Designing a minibinder against Serratia type-1A pilin

The target is type-1A pilin from Serratia, possibly one domain of it: MGSGNTVTQLACSLNASNIQVPLGDVLATEFTGVGKTLKPKAFNVGLNCDANAKINVSLGGTQSAESSDSSILQLTNAGSAGVAKGVGVQLLYNNTPLKLNQLLALKTSAGGQETFPFTAHYYQTAANITAGSANATATLNISYQ

The starting binder has 66 residues: PPEEREERRRRNAEIRAQNRRLLEEFERRAAEEAERAREAAERAGGGDYPPLVIYMPGPILPQQED

Modelled complex:
Amino acid sequence: MGSGNTVTQLACSLNASNIQVPLGDVLATEFTGVGKTLKPKAFNVGLNCDANAKINVSLGGTQSAESSDSSILQLTNAGSAGVAKGVGVQLLYNNTPLKLNQLLALKTSAGGQETFPFTAHYYQTAANITAGSANATATLNISYQ
Amino acid sequence: PPEEREERRRRNAEIRAQNRRLLEEFERRAAEEAERAREAAERAGGGDYPPLVIYMPGPILPQQED
């Protein structure tokens, strides 16, 4: 039954290989306690898919050293002078935080253009916030069943 | 006081400048990484799918002046 080892995988192609999601300026005083989230920004991930492609995603990046929650990303150059402290970044799909390296099934495509809505926001990781640069980088790794 | 306000404005401008520099570096590195991933896929016969890179810039500013 395994003699038909076709290696053709139903898949999609990314509409874009990178996306900028500016979170915008936020005041340190707007963070009122650990777990506070601010500056939610929606963005779309577009794919052009084979019919019946079964689409999965996993989040890549580096977990914040200030949190035990694997959905909280560190800021770029965290720990360096001039970089904010007490805040990380969290990405969500369907209002559910994405955990690093956890596979999430999105859908089986009917073929053609697919659009998946995500959100990013700041997340307060410590009671005391230090102002500074607060950039983050993540990857979304698309895979297929 | 005006001196405190000007100091905050200067600090905020510095943070914005730092963020701009990081964004420019990210864009340069992301393009290089995407090209390397494409070349590797071509050498391997097209097995891997390149990741989508997401960059989320923004500063956290100190207390705003009144």
């Amino acid at each position: 039954m395994g003699s038909g080892n076709t290696v053709t995988q139903l898949a999609c192609s990314l509409n874009a290989s990178n996306i900028q999601v500016p979170l915008g300026d936020v005041l340190a005083t707007e963070f009122t306690g650990v777990g506070k989230t601010l500056k939610p920004k929606a963005f779309n991930v577009g794919l052009n898919c084979d019919a019946n492609a079964k689409i999965n995603v996993s989040l890549g990046g580096t977990q914040s050293a200030e949190s035990s929650d694997s959905s909280i990303l560190q800021l770029t150059n965290a720990g360096s002078a001039g970089v904010a402290k007490g805040v990380g970044v969290q990405l969500l799909y369907n209002n559910t935080p994405l955990k690093l390296n956890q596979l999430l099934a999105l859908k089986t495509s009917a073929g053609g253009q697919e659009t998946f809505p995500f959100t990013a926001h700041y997340y307060q990781t410590a009671a005391n916030i230090t102002a500074g640069s607060a950039n983050a980088t993540a990857t979304l790794n698309i895979s297929y069943q | 006081p005006p001196e405190e306000r000007e100091e905050r404005r200067r600090r905020n401008a510095e943070i914005r400048a730092q963020n701009r520099r990081l964004l420019e570096e990210f864009e340069r590195r992301a393009a290089e990484e995407a090209e390397r991933a494409r070349e590797a896929a071509e050498r391997a016969g097209g097995g891997d799918y390149p990741p989508l890179v997401i960059y989320m810039p923004g500063p956290i500013l100190p207390q705003q002046e009144d």

The site is a groove between two target strands. Binder residues 52 to 56 form a strand that lies in it, making backbone hydrogen bonds with target S17 to V21 on one side and A136 to L140 on the other. The following binder loop runs along target L23 to A28, while the binder's first helix rests beside target G132 to T137. All structures and binding outcomes here come from computation, not experiment. Changes are to the binder, and the starting design is the first running best.

1. What does R16->N/I54->W/L61->D do across the helix, strand and loop? Predicted binding is greatly reduced, and the change is discarded. Binder R16 forms a salt bridge with target D25, I54 sits against F43 and L140, and L61 covers D25 and L27. The variant has no reliable pose. Tryptophan may crowd the groove and aspartate may repel target D25, but these effects cannot be separated.

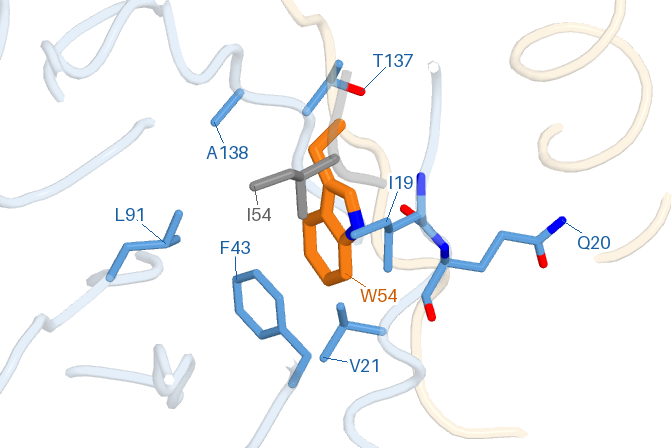
I54->W overlaid on the earlier pose near target I19, V21, F43 and L91, with the old side chain gray, the new one orange and target residues blue. Throughout, dashed lines are the polar contacts of just the one model drawn; the text follows the consensus of the predictions, so the two can differ.

2. How does I15->T fare in the helix? Predicted binding is essentially unchanged, so the running best stands. Isoleucine rests on target G132, while the smaller, polar threonine makes no lasting contact. That touch apparently contributes little.

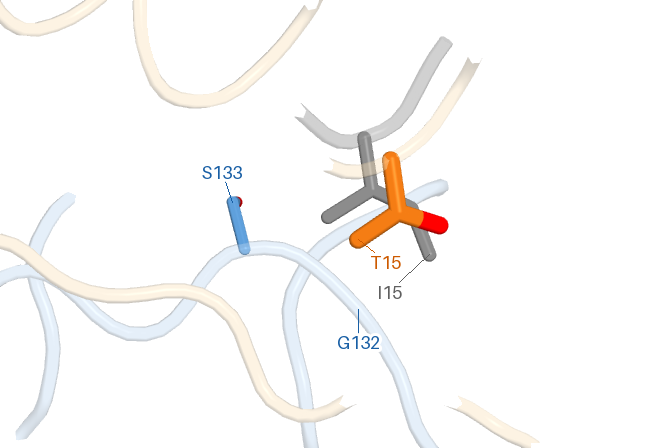
I15->T beside target G132 and S133.

3. What follows from G58->L, just past the strand? Predicted affinity falls, and glycine stays. Its backbone hydrogen-bonds to target Y122, A134 and N135, whereas the leucine variant cannot be placed with confidence. Glycine fits tight spaces and adopts unusual backbone angles, and this position probably needs one or both of those abilities.

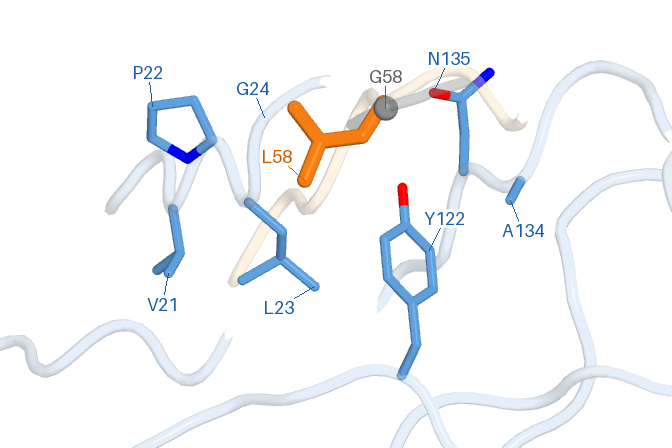
G58->L among target L23, G24, Y122, A134 and N135.

4. What is the effect of R16->F/E27->D in the helix? Predicted binding is weaker, and neither is kept. Phenylalanine cannot reproduce the salt bridge from binder R16 to target D25, and aspartate may be too short for the hydrogen bond from binder E27 to target Q20. The resulting pose is uncertain, and either substitution could be responsible.

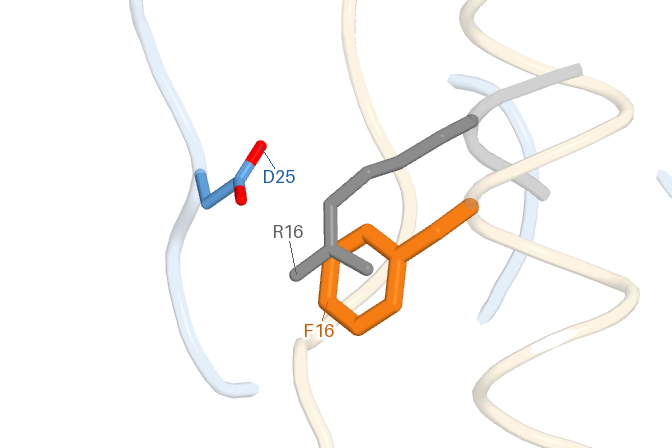
R16->F overlaid on the earlier pose beside target D25.

5. What happens with L52->F at the start of the strand? Predicted affinity holds level, and leucine remains. Phenylalanine keeps the contacts with target L14, S17, N18, I19, V45 and L140, along with the backbone bond to L140, and also reaches A16. Elsewhere, binder Q18 meets target G82. This greasy pocket seems to have room for a ring without rewarding it.

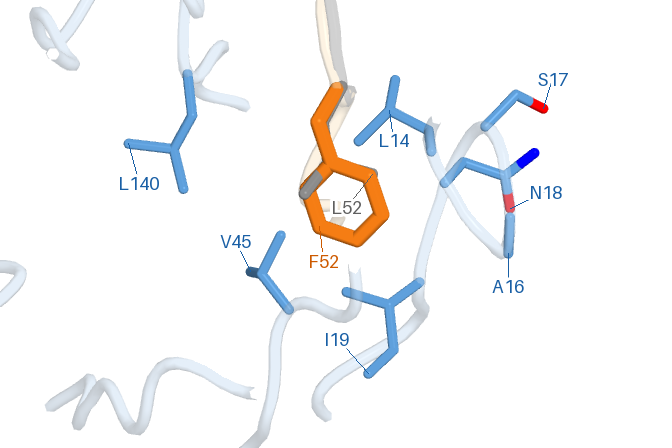
L52->F among target L14, A16, I19, V45 and L140.

6. How does the loop respond to I60->E/Q63->K? Predicted affinity decreases, and the pair is set aside. Binder I60 nestles among target V26, A28, F31, A84, V87, A131 and A134, while Q63 only grazes target T29. No dependable pose emerges for the variant. Putting a charge in that hydrophobic pocket is the likelier cause, though it is not tested alone.

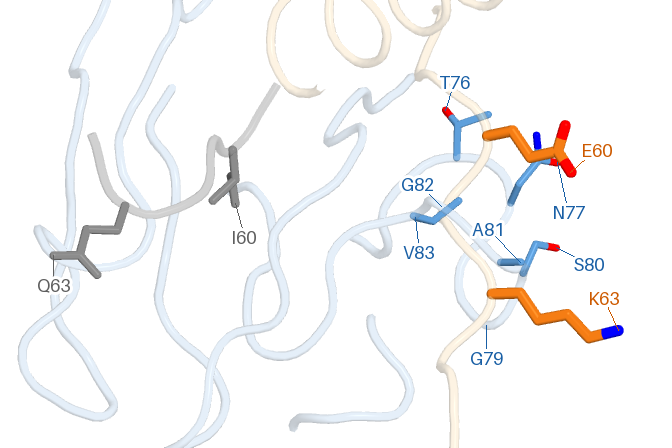
I60->E/Q63->K overlaid on the earlier pose, with target T76, N77 and G79 to V83.

7. What about P51->T/I60->E, on either side of the strand? Predicted binding is reduced, so the running best is retained. Binder P51 lies against target T139 and I60 fills its nonpolar pocket, but the variant's placement is unclear. Glutamate at 60 is common to this trial and the previous one, which strengthens the suspicion that the pocket disfavors charge.

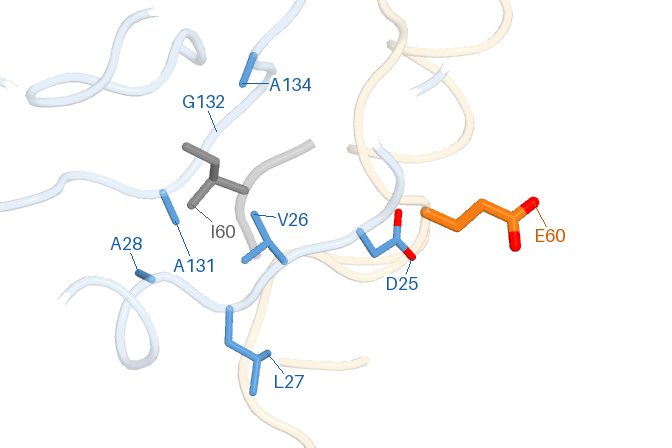
I60->E overlaid on the earlier pose near target V26, A28, A131 and A134.

8. What does P51->Q do just before the strand? Predicted binding stays about the same, and the change is not adopted. Glutamine keeps the contact with target T139 and adds a hydrogen bond to N141, while binder P50 gains a backbone bond with target I142. However, binder Y49 leaves target A11 and Y144, so gains and losses may cancel.

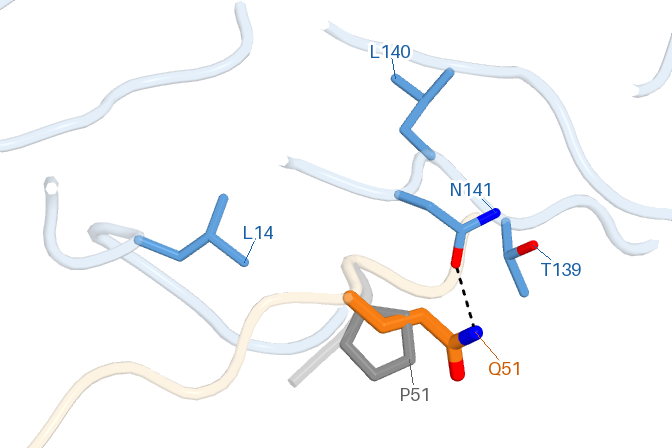
P51->Q near target T139, L140 and N141.

9. How does L52->M compare in the strand? Predicted affinity is about unchanged, leaving leucine in place. Methionine retains target L14, N18 and I19 and the backbone bond to L140, but loses side-chain contact with S17, V45 and L140. Together with trial 5, this suggests that the pocket accepts hydrophobic side chains of several shapes.

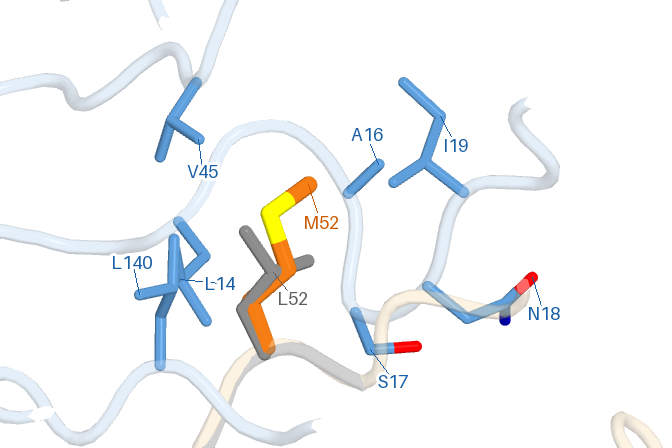
L52->M among target L14, N18, I19, V45 and L140.

10. And P51->I? Predicted binding is neither stronger nor weaker, so proline stays. Isoleucine also leans on target T139. Binder P50 again bonds to the backbone of target I142, and binder Y49 loses target A11. With polar and nonpolar replacements both tolerated, position 51 appears undemanding.

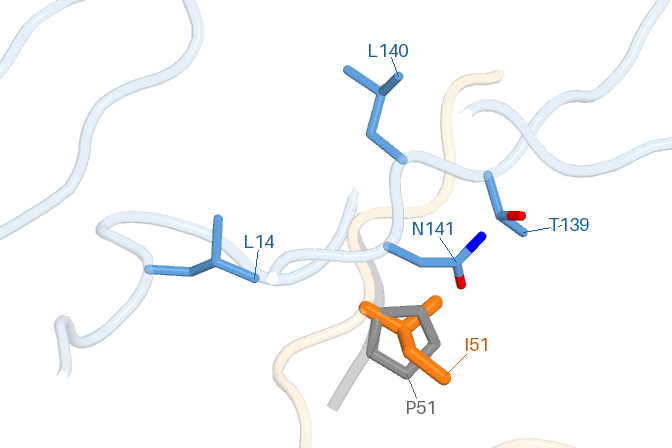
P51->I near target T139, L140 and N141.

11. What comes of I54->A/I60->A in the strand and loop? Predicted affinity falls sharply, and both isoleucines are retained. Binder I54 contacts target F43 and L140, and I60 reaches V26, F31 and V87. The variant yields no trustworthy pose. Alanine's methyl group probably leaves these pockets underfilled, although each position's share is unknown.

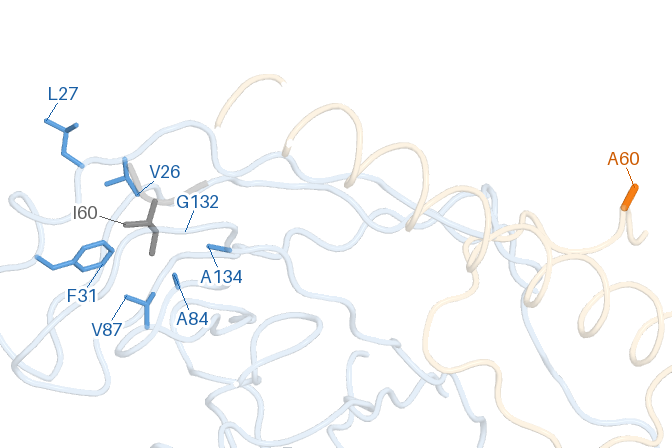
I60->A overlaid on the earlier pose near target V26, F31, A84 and V87.

12. Where does F26->Y/L61->V, in the helix and loop, lead? Predicted binding is effectively unchanged, and the running best stands. The binder's ring shifts from target T137 to S133 and N135. Valine keeps the backbone bonds to target V26 and A28 and the contact with L27, but no longer covers D25. Binder Q63 gains a hydrogen bond to target T29, while binder P62 leaves target A131. The salt bridge from binder R16 to target D25 also disappears, suggesting it is not essential.

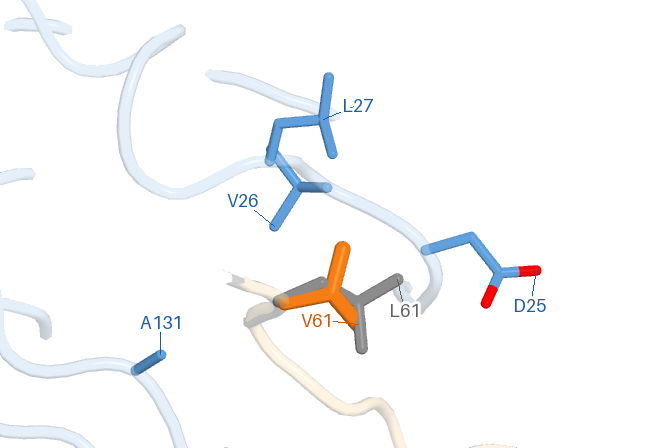
L61->V beside target D25, V26 and L27.

13. What does Y55->M do in the middle of the strand? Predicted binding is improved, and this becomes the running best. Tyrosine touches and hydrogen-bonds to target N135, whereas methionine lies against N18 and Q20, preserving the backbone bonds to I19 and V21. Binder N19 gains hydrogen bonds to target A134 and N135, and binder P57 gains a backbone bond with target G24, though binder Y49 loses target Y144. Removing the ring may let the helix settle against the target.

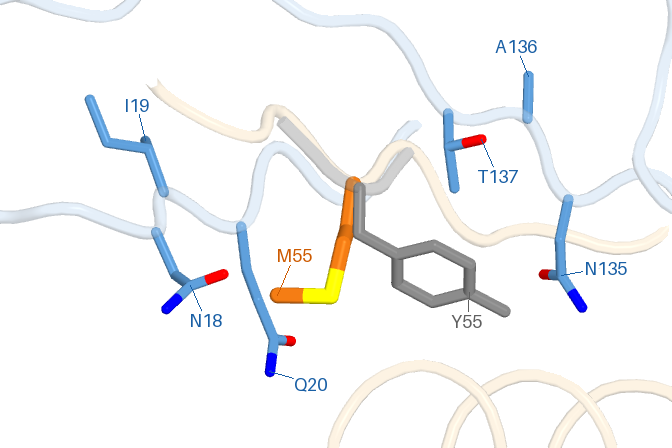
Y55->M between target N18 to Q20 and N135 to T137.

14. How does L22->R fare in the helix? Predicted affinity rises, and arginine is carried forward. Leucine only brushes target N77, S133 and N135. Arginine hydrogen-bonds to the backbone of target A81 and rests on V83. Its length and polar tip seem to suit a loop that leucine cannot engage.

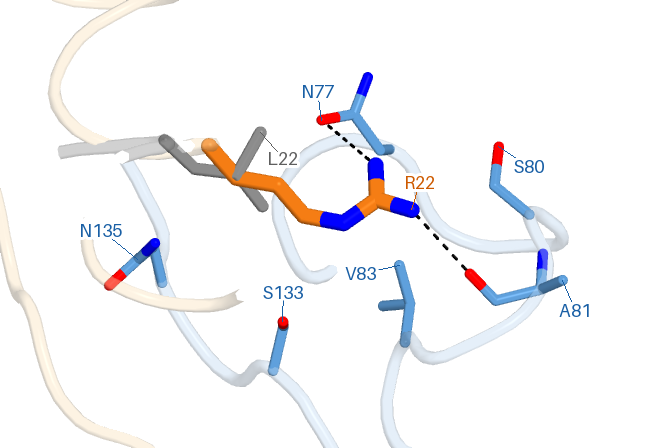
L22->R near target N77, A81, V83 and S133.

15. What is the result of A31->R/D48->G/Q64->P? Predicted binding is stronger, and all three join the running best. Helix position 31 and loop position 48 make no persistent target contact before or after, and proline at 64 touches target L27 as glutamine does. The contacts do not explain the gain, and no single change can be credited.

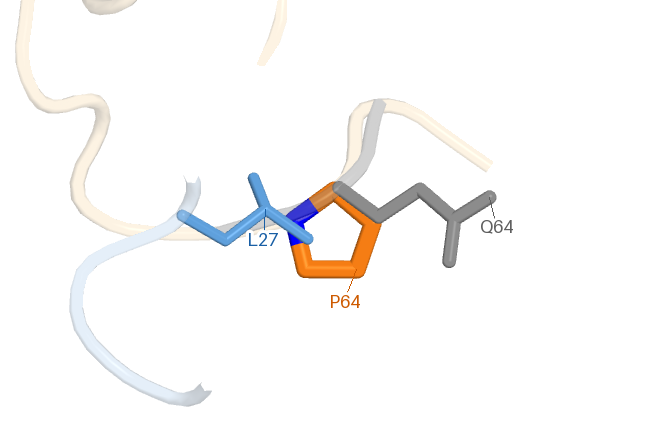
Q64->P beside target L27.

16. What happens with F26->S/I60->V in the helix and loop? Predicted affinity increases, and the pair is carried forward. Serine gives up phenylalanine's contact with target T137 and merely skims T76. Valine loses target F31 and A134 but keeps V26, A28, A84, V87, A131 and the backbone bond to G132. Binder I54 now touches target V21, while binder M55 leaves target Q20. Smaller side chains may let the binder seat better, with valine still filling enough of its pocket, but neither change is isolated.

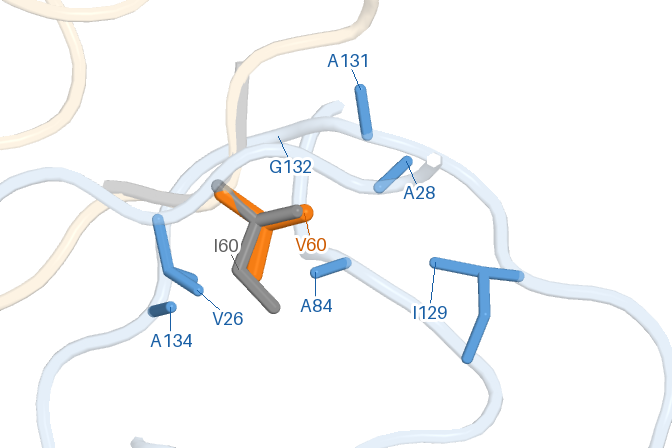
I60->V among target V26, A28, A84 and A131.

17. What does P59->N do in the loop? Predicted binding is much weaker, and proline is kept. Proline rests on target D25 and makes a backbone bond with V26. Asparagine keeps that bond and adds hydrogen bonds to target G24, D25 and Y122. Binder R22 trades a bond with target N77 for one with S133, and binder M55 regains target Q20, but binder N19 loses bonds to target A134 and N135. Proline's rigidity may hold the loop and helix in an arrangement that the new bonds cannot make up for.

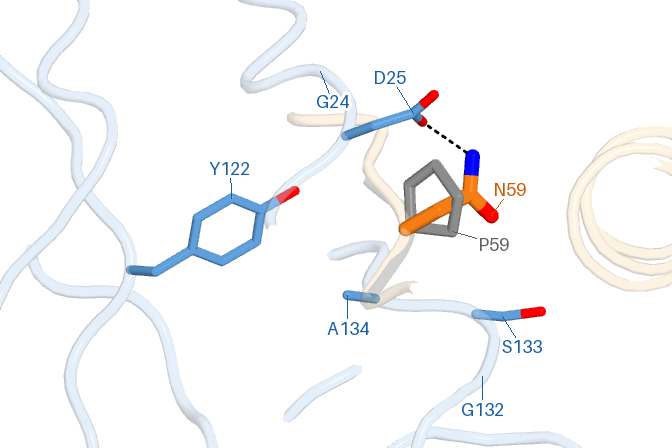
P59->N near target G24, D25 and Y122.

The best design overall comes from trial 16 and carries L22->R/F26->S/A31->R/D48->G/Y55->M/I60->V/Q64->P. Its interface is modelled with confidence, and its predicted binding is far stronger than that of the starting design.

Its sequence is: PPEEREERRRRNAEIRAQNRRRLEESERRAREEAERAREAAERAGGGGYPPLVIMMPGPVLPQPED

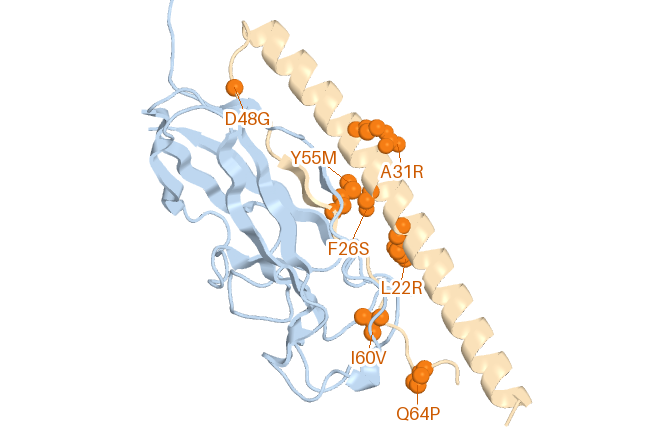
The whole final complex, with the target pale blue, the binder pale orange and side chains that differ from the start as orange spheres.

For this target, the predictions favor a binder strand that pairs with both edges of the groove and presents hydrophobic side chains at 52, 54 and 56. Leucine, phenylalanine and methionine all serve at 52. Isoleucine stays at 54, against target F43 and L140, and M56, never varied, reaches target L23, V89 and L91. At 55, methionine is preferred to tyrosine.

Beyond the strand, the predictions favor glycine at 58, proline at 59 and a branched hydrophobic residue, valine or isoleucine, at 60. On the helix, they favor arginine at 22 reaching target A81 and V83, with binder N19 bonded to target A134 and N135. Binder positions 15 and 51 look permissive.

The clearest things to avoid are leucine at 58 and asparagine at 59, despite the latter's added hydrogen bonds. Glutamate or alanine at 60 and tryptophan or alanine at 54 also appear unfavorable, though that evidence comes only from combined changes.